Client: The site on pantothenate synthetase is mostly helical and mixes lysines, an arginine and acidic groups with a few nonpolar side chains. How does an antibody Fv meet those charges and still pack closely?

The target is: MKFIVEVAFPLEPFNTYVRKGTAGAKIGEVLGAIKPEVMYFTDNGVGRGALMIVEVDSASQVPHVTEPLMLNFDASVHYRVAMAPEELQSAGLERYAAG

The starting Fv is: VH: EVQLQESGPSLVKPSQTLSLTCSVTGDSVTNGSWSWIRKFPGNKLEYMGYINNRGNTGYHPSLKSRISITRDTSKNQYYLQLNSVTTEDTATYYCASVDLEVWGAGTTVTVSS VL: DIVLTQSPATLSVTPGDSVSLSCRASQSIKSQLHWYQQKSHESPRLLIKYAKTLESGIPSRFSGSGSGTDFTLSINSVETEDFGMYFCQQDYSDLDTFGGGTKLEIK

A model of the two together, with the target as the first chain:
Amino acid sequence: MKFIVEVAFPLEPFNTYVRKGTAGAKIGEVLGAIKPEVMYFTDNGVGRGALMIVEVDSASQVPHVTEPLMLNFDASVHYRVAMAPEELQSAGLERYAAG
Amino acid sequence: EVQLQESGPSLVKPSQTLSLTCSVTGDSVTNGSWSWIRKFPGNKLEYMGYINNRGNTGYHPSLKSRISITRDTSKNQYYLQLNSVTTEDTATYYCASVDLEVWGAGTTVTVSS
Amino acid sequence: DIVLTQSPATLSVTPGDSVSLSCRASQSIKSQLHWYQQKSHESPRLLIKYAKTLESGIPSRFSGSGSGTDFTLSINSVETEDFGMYFCQQDYSDLDTFGGGTKLEIK
């Protein structure tokens, strides 16, 4: 199943990683663990953040996405289910048209 | 595999400059960020400062007036200079990656007249 | 300045005992607390990063817990190779600081 994952990065420890020159390596390490389908750094309304799409096989795999972000960056992580167009098509919505 | 090795004098006189070299093998000194740490008699550790992959430095506030960390890409080394040493600078000096995951073996420096 | 206070200063135990070492920060450092072991005549060795994550190659008898200001390193069934110094270290902001250390010694 796919999730939209929204990440907010506090100023620290991220700023310290930037000063020390380790931010790129930390981001690479975490992204290597998560393996998002697509990812962007973006303002999430409160400053430094990211948006990514991830695919996991079960709910028990969600911490493999969220924990690396929280532990390495002290990040706030929010996620919600996402459906591809074909997943919506396969939902059988016609069942709700019958009365 | 990254390896770090300190070299330099084991004895320095008060008021002189302590100069240490860290030789980096297994990676380019410009690909990483590097630090100097010291351990005082009595097992107290102090993070002295770093030089990042762009050549910028950050120093412990108590050392800022007399410390310099530099690097030489052609020799794949980085350096510690500590000016105007006193007996309170007697310690074992370590080079390490800036994240403190890789450490050198350490070199003991005694400051004594 | 973020001060890390480790206790006890010395812990005397018999191999097979289980122990806990404390590290307390002067302000919240969230999960940016790391644990090191240093045996006599050796360099420090990273054991636990981010309070709880066991470093590759470290035995599972080591574990870490805590967040914010109070952190614990636990060793389940101490082995003879575990004796030595243990340090906590933070990298939350500015420059790193270390705790004063706990010496784990044989009773």
């Amino acid at each position: 199943m796919k999730f939209i994952v929204e990440v907010a990065f506090p100023l620290e420890p991220f700023n310290t990683y930037v000063r020390k020159g380790t931010a790129g390596a930390k981001i690479g390490e975490v992204l290597g663990a998560i393996k998002p389908e697509v990812m962007y750094f973006t303002d999430n309304g409160v400053g430094r953040g990211a948006l990514m799409i991830v695919e996991v096989d079960s709910a028990s795999q969600v911490p493999h996405v969220t924990e690396p972000l929280m532990l390495n960056f002290d990040a706030s992580v929010h996620y919600r289910v996402a459906m591809a167009p074909e997943e919506l098509q396969s939902a059988g919505l016609e069942r709700y048209a019958a009365g | 595999e990254v390896q770090l090795q300190e070299s330099g004098p084991s004895l320095v006189k008060p008021s002189q400059t302590l100069s240490l070299t860290c030789s980096v093998t297994g990676d380019s000194v410009t690909n990483g960020s590097w630090s100097w740490i010291r351990k005082f008699p009595g097992n107290k550790l102090e993070y002295m400062g770093y030089i990042n992959n762009r050549g910028n430095t950050g120093y412990h506030p108590s050392l800022k007036s007399r410390i310099s960390i530099t690097r030489d890409t052609s020799k794949n080394q980085y350096y510690l200079q500590l000016n105007s040493v006193t007996t309170e600078d007697t310690a074992t000096y370590y080079c390490a990656s800036v994240d403190l995951e890789v450490w050198g073996a350490g070199t003991t420096v005694t400051v004594s007249s | 300045d973020i001060v890390l206070t480790q206790s006890p200063a010395t812990l005397s135990v018999t191999p097979g005992d289980s122990v806990s070492l404390s590290c307390r920060a002067s302000q919240s450092i969230k999960s940016q607390l790391h644990w090191y072991q240093q045996k006599s005549h050796e360099s420090p060795r990273l054991l636990i990063k981010y309070a709880k994550t066991l470093e590759s190659g470290i035995p599972s008898r080591f574990s870490g817990s805590g967040s914010g200001t109070d952190f614990t390193l636990s060793i389940n069934s101490v082995e003879t190779e575990d004796f030595g110094m243990y340090f906590c270290q933070q990298d939350y902001s500015d420059l790193d600081t270390f705790g004063g250390g706990t010496k784990l010694e044989i009773k």

Consultant: Initially, VH Ser33 and VH Asn52 hydrogen-bond to the target backbone at Lys20 and Arg19, while VL Asp96 pairs with Lys20 and VL Lys30 with Asp74. All structures, and all verdicts on binding, are computed rather than measured. Numbering is sequential along each chain, and residues without VH or VL belong to the target. Each design is compared with the parent sequence, the best so far.

Client: Does VL S93K, in CDR-L3, favour or disfavour binding?

Consultant: It is predicted to do neither. Lysine rests against Glu12 as serine does, forming no salt bridge, and VL Tyr50 loses its hydrogen bond to Asn72. The parent sequence stays.

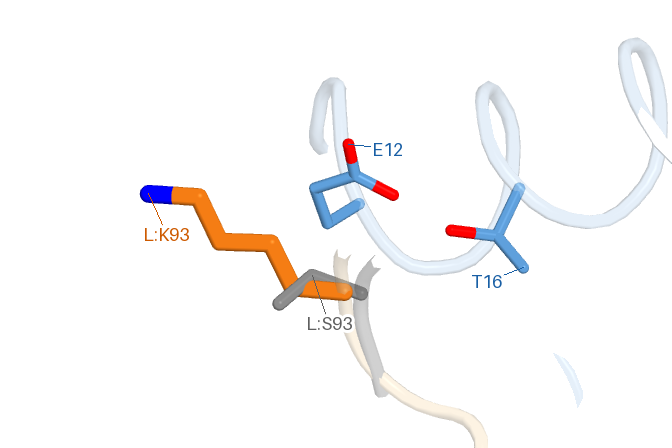
VL S93K near Glu12 and Thr16, with the old side chain gray, the new one orange and target residues blue. Only one of the repeated predictions is pictured each time, with dashes for its possible hydrogen bonds; the description keeps to bonds found in a majority of the models.

Client: How does binding shift, if at all, with VL K30E in CDR-L1?

Consultant: It shifts downward in the prediction. The salt bridge to Asp74 gives way to two neighbouring negative charges. Their repulsion probably outweighs the new salt bridges from VL Lys49 to Glu29 and VL Asp94 to Arg19.

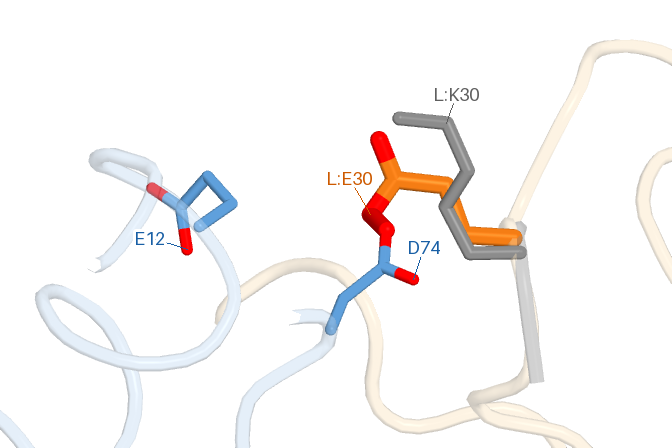
VL K30E with Glu12 and Asp74.

Client: Is VL S93N predicted to improve on the parent sequence?

Consultant: No, it is roughly equal. Asparagine lies against Glu12 just as serine does, adding no hydrogen bond, so serine stays.

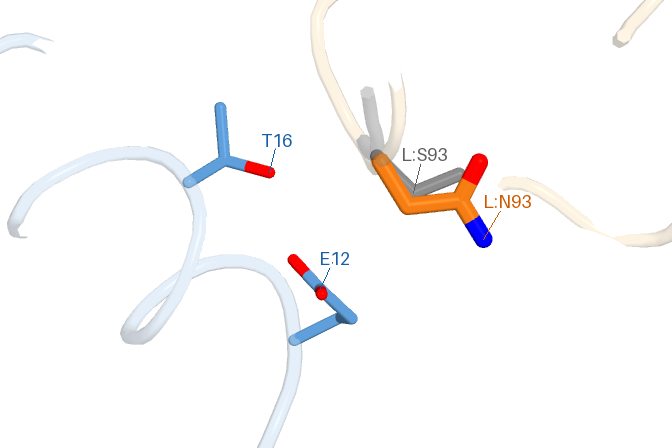
VL S93N beside Glu12 and Thr16.

Client: Is VL Y92N, next door, a gain or a loss?

Consultant: Seemingly a wash, as modelled. Tyrosine leans on Glu12, whereas the smaller asparagine only grazes Glu12, Pro13 and Thr16. A new hydrogen bond from VL Lys30 to the Glu12 backbone may compensate. Tyrosine stays.

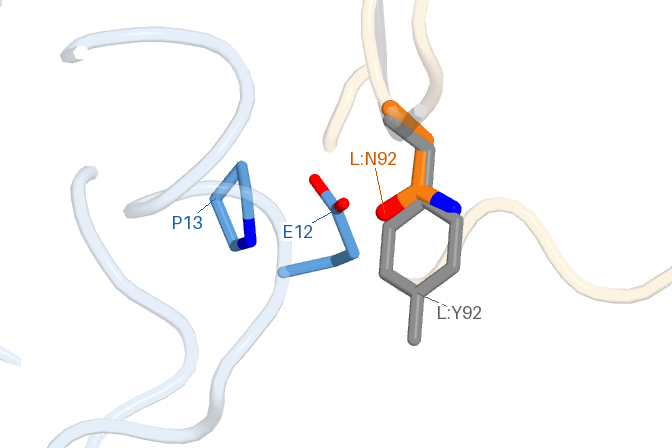
VL Y92N with Glu12 and Pro13.

Client: Would the Fv bind better or worse after VH D99L, in CDR-H3?

Consultant: Better, by prediction, so this becomes the parent sequence. Aspartate has no lasting contact, while leucine settles against Thr22 and Ala25, whose methyl groups plausibly suit a nonpolar partner. VH Val98 trades Lys20 for Thr22, and VL Ser31 gains contact with Leu71.

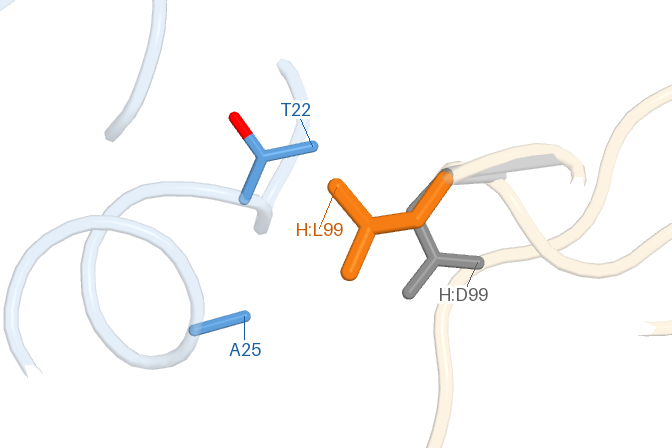
VH D99L with Thr22 and Ala25, the old binder overlaid on the new pose.

Client: Does VL D91E, in CDR-L3, enhance binding?

Consultant: No, it sharply reduces predicted binding. Both acids form a salt bridge with Lys26, but with glutamate VH Leu99 loses Ala25 and VL Ser31 loses Leu71. The extra methylene may push these surfaces apart, although other contacts form around Lys20 and Lys26.

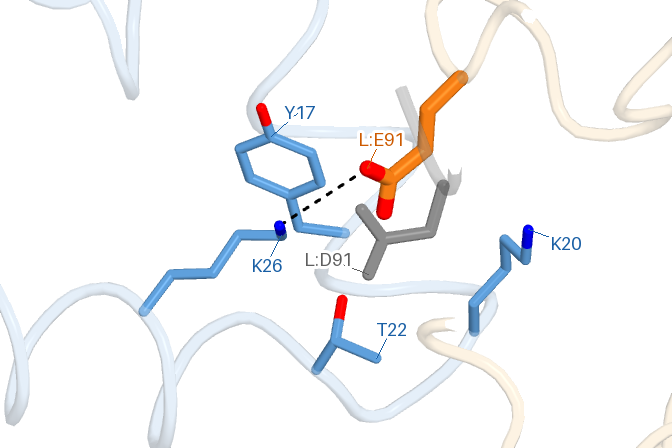
VL D91E among Tyr17, Lys20, Thr22 and Lys26.

Client: Does VL D94E, in the same loop, favour or disfavour binding?

Consultant: It is predicted to favour binding and is carried forward. Aspartate's salt bridge with Arg19 disappears, but glutamate lies against Thr16 and makes a backbone hydrogen bond with Lys20. VH Val98 also regains Lys20. The closer fit seems worth more than that ion pair.

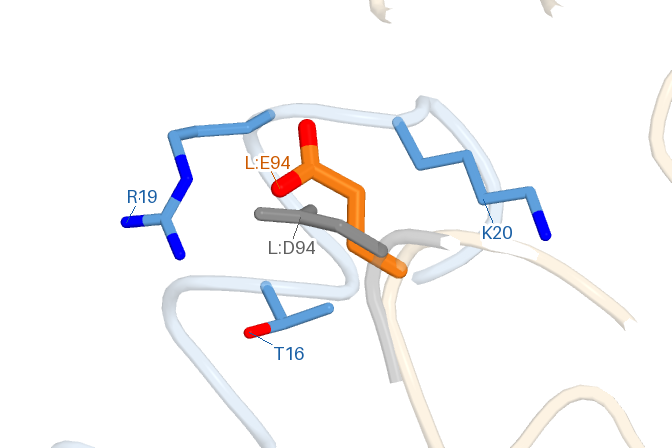
VL D94E with Thr16, Arg19 and Lys20.

Client: How does binding shift with VL K30G?

Consultant: Upward, in the prediction, giving a new parent sequence. Lysine touches Leu71 and pairs with Asp74; glycine merely brushes Leu71 and Asn72. However, VL Ser31 moves from Leu71 to form two hydrogen bonds with Asn72, and VL Gln32 meets Lys26. Glycine may let the loop reseat. The salt bridge thus looks dispensable, suggesting that glutamate's trouble here is repulsion.

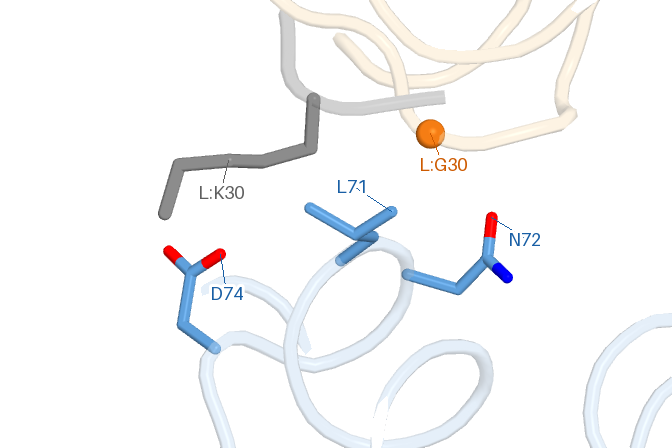
VL K30G beside Leu71, Asn72 and Asp74.

Client: Is VL Y92R predicted to be an improvement?

Consultant: No, roughly equal. Tyrosine by now hydrogen-bonds to Asp74; arginine substitutes a salt bridge and touches Pro13. One polar link apparently does as well as the other, and tyrosine stays.

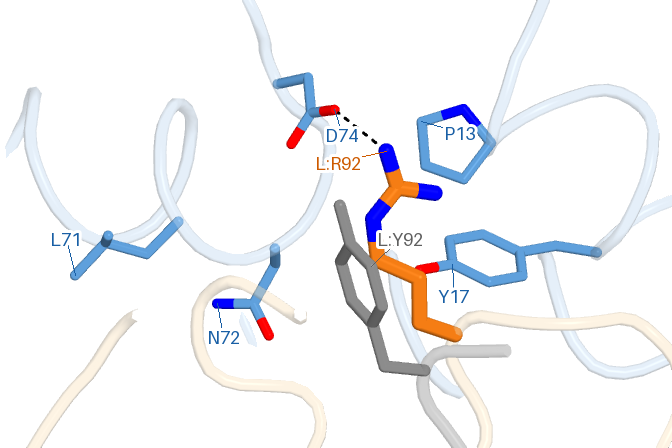
VL Y92R among Pro13, Tyr17, Leu71, Asn72 and Asp74.

Client: On the present parent sequence, is VL S93K a gain or a loss?

Consultant: Seemingly a loss, as modelled. Serine now only skims Lys20. Lysine reaches Glu12 and the Fv shifts, parting VH Val98 from Thr22 and VH Leu99 from Ala25, and breaking the backbone hydrogen bond between VL Ser31 and Asn72. A replacement that is neutral at the start can evidently disturb contacts acquired since.

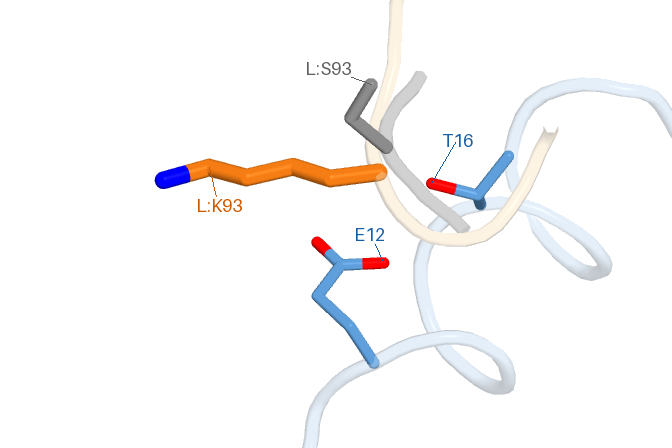
VL S93K with Glu12 and Thr16, the old binder overlaid on the new pose.

Client: Would the Fv bind better or worse after VL S31H, in CDR-L1?

Consultant: Neither; predicted binding is similar. Histidine preserves both of serine's hydrogen bonds with Asn72 and adds contact with Pro68, to no clear benefit. Serine stays.

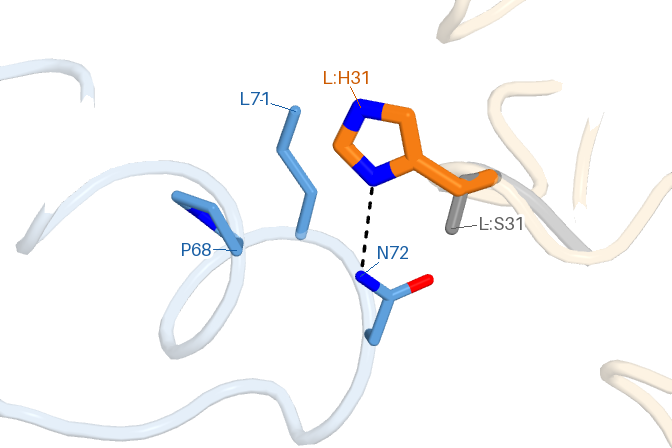
VL S31H with Pro68, Leu71 and Asn72.

Client: Does VH S33R, in CDR-H1, enhance binding?

Consultant: No, predicted binding falls steeply. Serine hydrogen-bonds to the Lys20 backbone; with arginine, the Fv cannot be placed reliably, so its contacts are unknown. A long cation may be too bulky here, and poorly matched to Arg19 and Lys20.

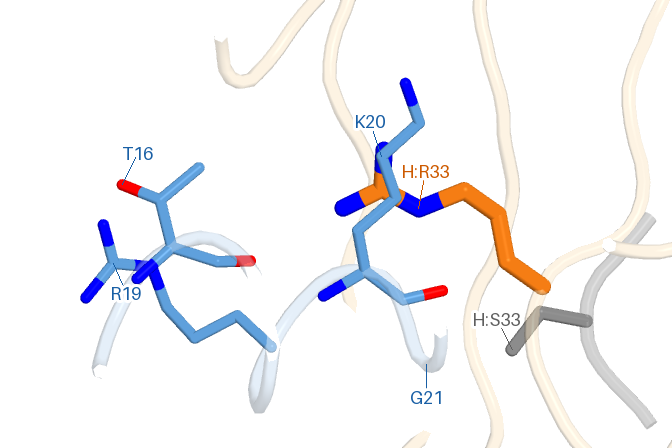
VH S33R overlaid on the earlier pose, with Thr16, Arg19, Lys20 and Gly21.

Client: Does VH Y50Q, in CDR-H2, favour or disfavour binding?

Consultant: It strongly disfavours binding in the prediction. Glutamine still touches Lys20, as tyrosine does, but backbone hydrogen bonds vanish between VL Asp91 and Lys26 and between VL Glu94 and Lys20. The broad ring may support the lysine, and the surrounding fit, as a flexible amide cannot.

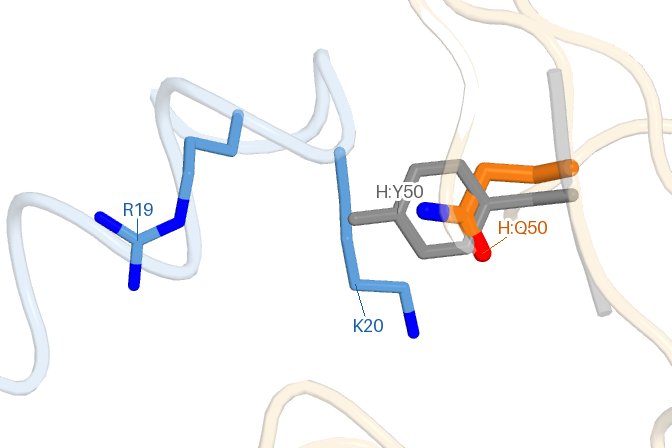
VH Y50Q beside Arg19 and Lys20.

Client: How does binding shift with VL S31K?

Consultant: The predicted shift is downward. Lysine retains the backbone hydrogen bond with Asn72 but loses the side-chain one. Since histidine keeps both and is tolerated, that bond probably matters more than small size.

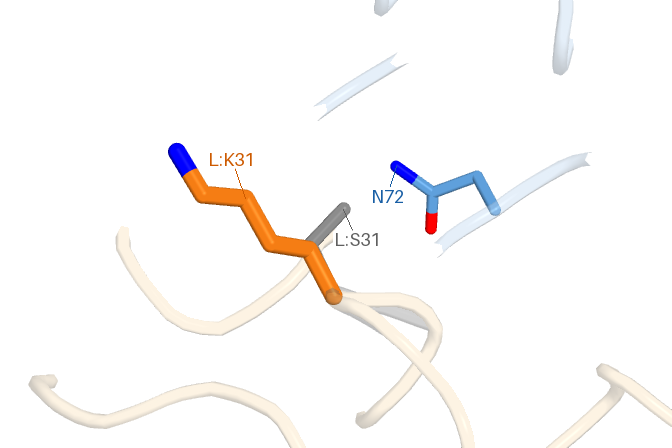
VL S31K with Asn72.

Client: Is VH V98D, in CDR-H3, predicted to be an improvement?

Consultant: No, a large step backward. Valine nestles against Lys20 and Thr22, whereas aspartate scarcely reaches Gly21 and Thr22 and forms no salt bridge with Lys20. VL Ser31 also loses a hydrogen bond to Asn72. This spot appears to need hydrocarbon, despite the positive charge nearby.

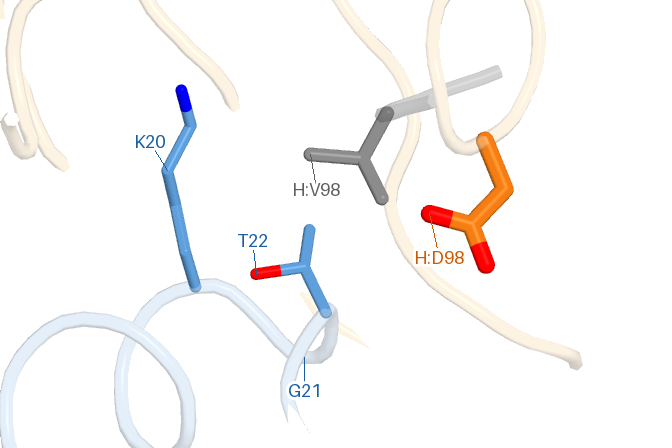
VH V98D with Lys20, Gly21 and Thr22.

Client: Is VH S33G a gain or a loss?

Consultant: Seemingly a heavy loss, as modelled. Without the hydroxyl, the hydrogen bond to the Lys20 backbone goes, and glycine holds no stable contact. The Fv shifts, giving up the same links to Thr22, Ala25 and Asn72 as with VL S93K. With arginine also faring badly, this position seems to need a small hydrogen-bond donor.

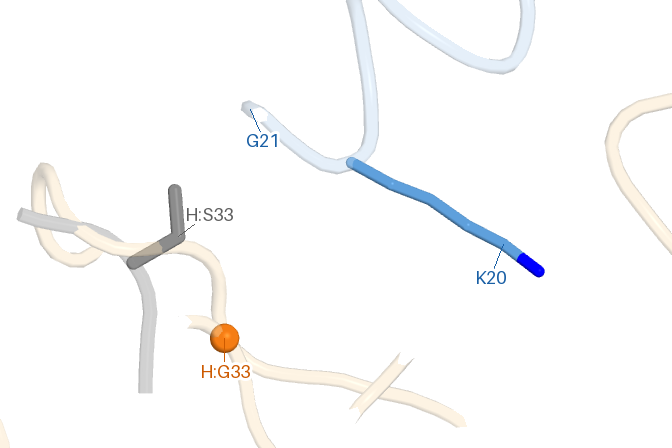
VH S33G beside Lys20 and Gly21.

Client: Would the Fv bind better or worse after VH L99Y?

Consultant: Neither; it is expected to be similar. Tyrosine covers Thr22 and Ala25 as leucine does, and its added hydrogen bond to the Gly21 backbone brings no clear gain. Covering that patch seems to be what counts. Leucine stays.

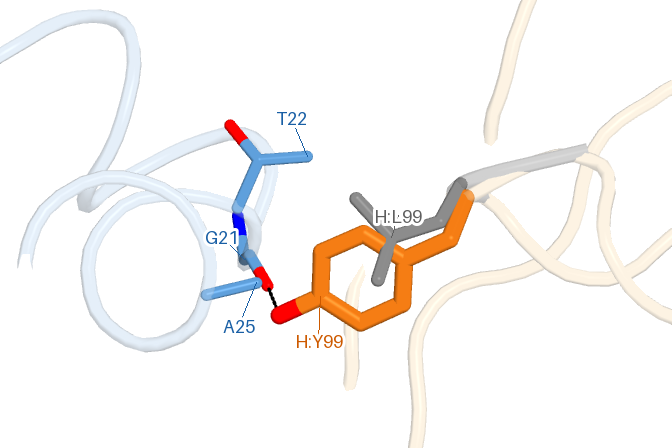
VH L99Y with Gly21, Thr22 and Ala25.

Client: Which design is best overall?

Consultant: The one carrying VH D99L, VL D94E and VL K30G. It is predicted to bind far better than the starting Fv, with a confidently modelled interface.

Its sequence is: VH: EVQLQESGPSLVKPSQTLSLTCSVTGDSVTNGSWSWIRKFPGNKLEYMGYINNRGNTGYHPSLKSRISITRDTSKNQYYLQLNSVTTEDTATYYCASVLLEVWGAGTTVTVSS VL: DIVLTQSPATLSVTPGDSVSLSCRASQSIGSQLHWYQQKSHESPRLLIKYAKTLESGIPSRFSGSGSGTDFTLSINSVETEDFGMYFCQQDYSELDTFGGGTKLEIK

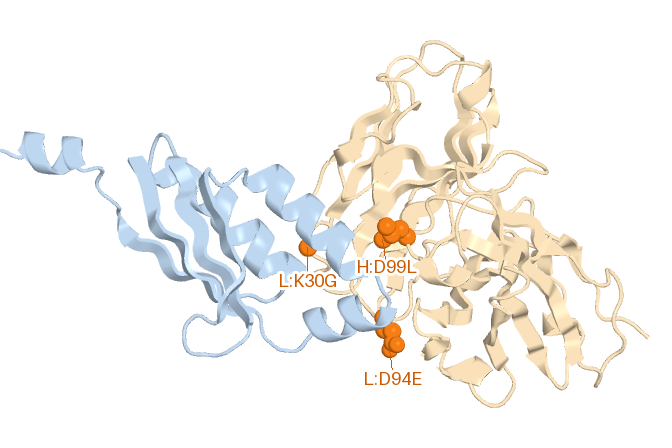
The final complex, target pale blue and binder pale orange, with side chains that differ from the start as orange spheres.

Client: What does this target want from a binder?

Consultant: The predictions favour surrounding Lys20 with a small hydroxyl at VH Ser33, a ring at VH Tyr50 and hydrocarbon at VH Val98. VL Glu94 adds a backbone hydrogen bond and VL Asp96 a salt bridge, though the latter is never varied. Thr22 and Ala25 suit leucine or tyrosine at VH position 99, and Lys26 prefers the short acid VL Asp91. Near Asn72, the favoured arrangement is glycine at VL position 30, followed by serine or histidine making both hydrogen bonds. VL position 92 is more forgiving.

The predictions argue against acids at VL position 30 or VH positions 98 and 99, a longer acid at VL position 91, and lysine at VL position 31 or, in the improved Fv, 93. They also disfavour arginine or glycine for VH Ser33 and glutamine for VH Tyr50. Despite the site's many charges, they reward close packing and well-placed hydrogen bonds more consistently than extra salt bridges.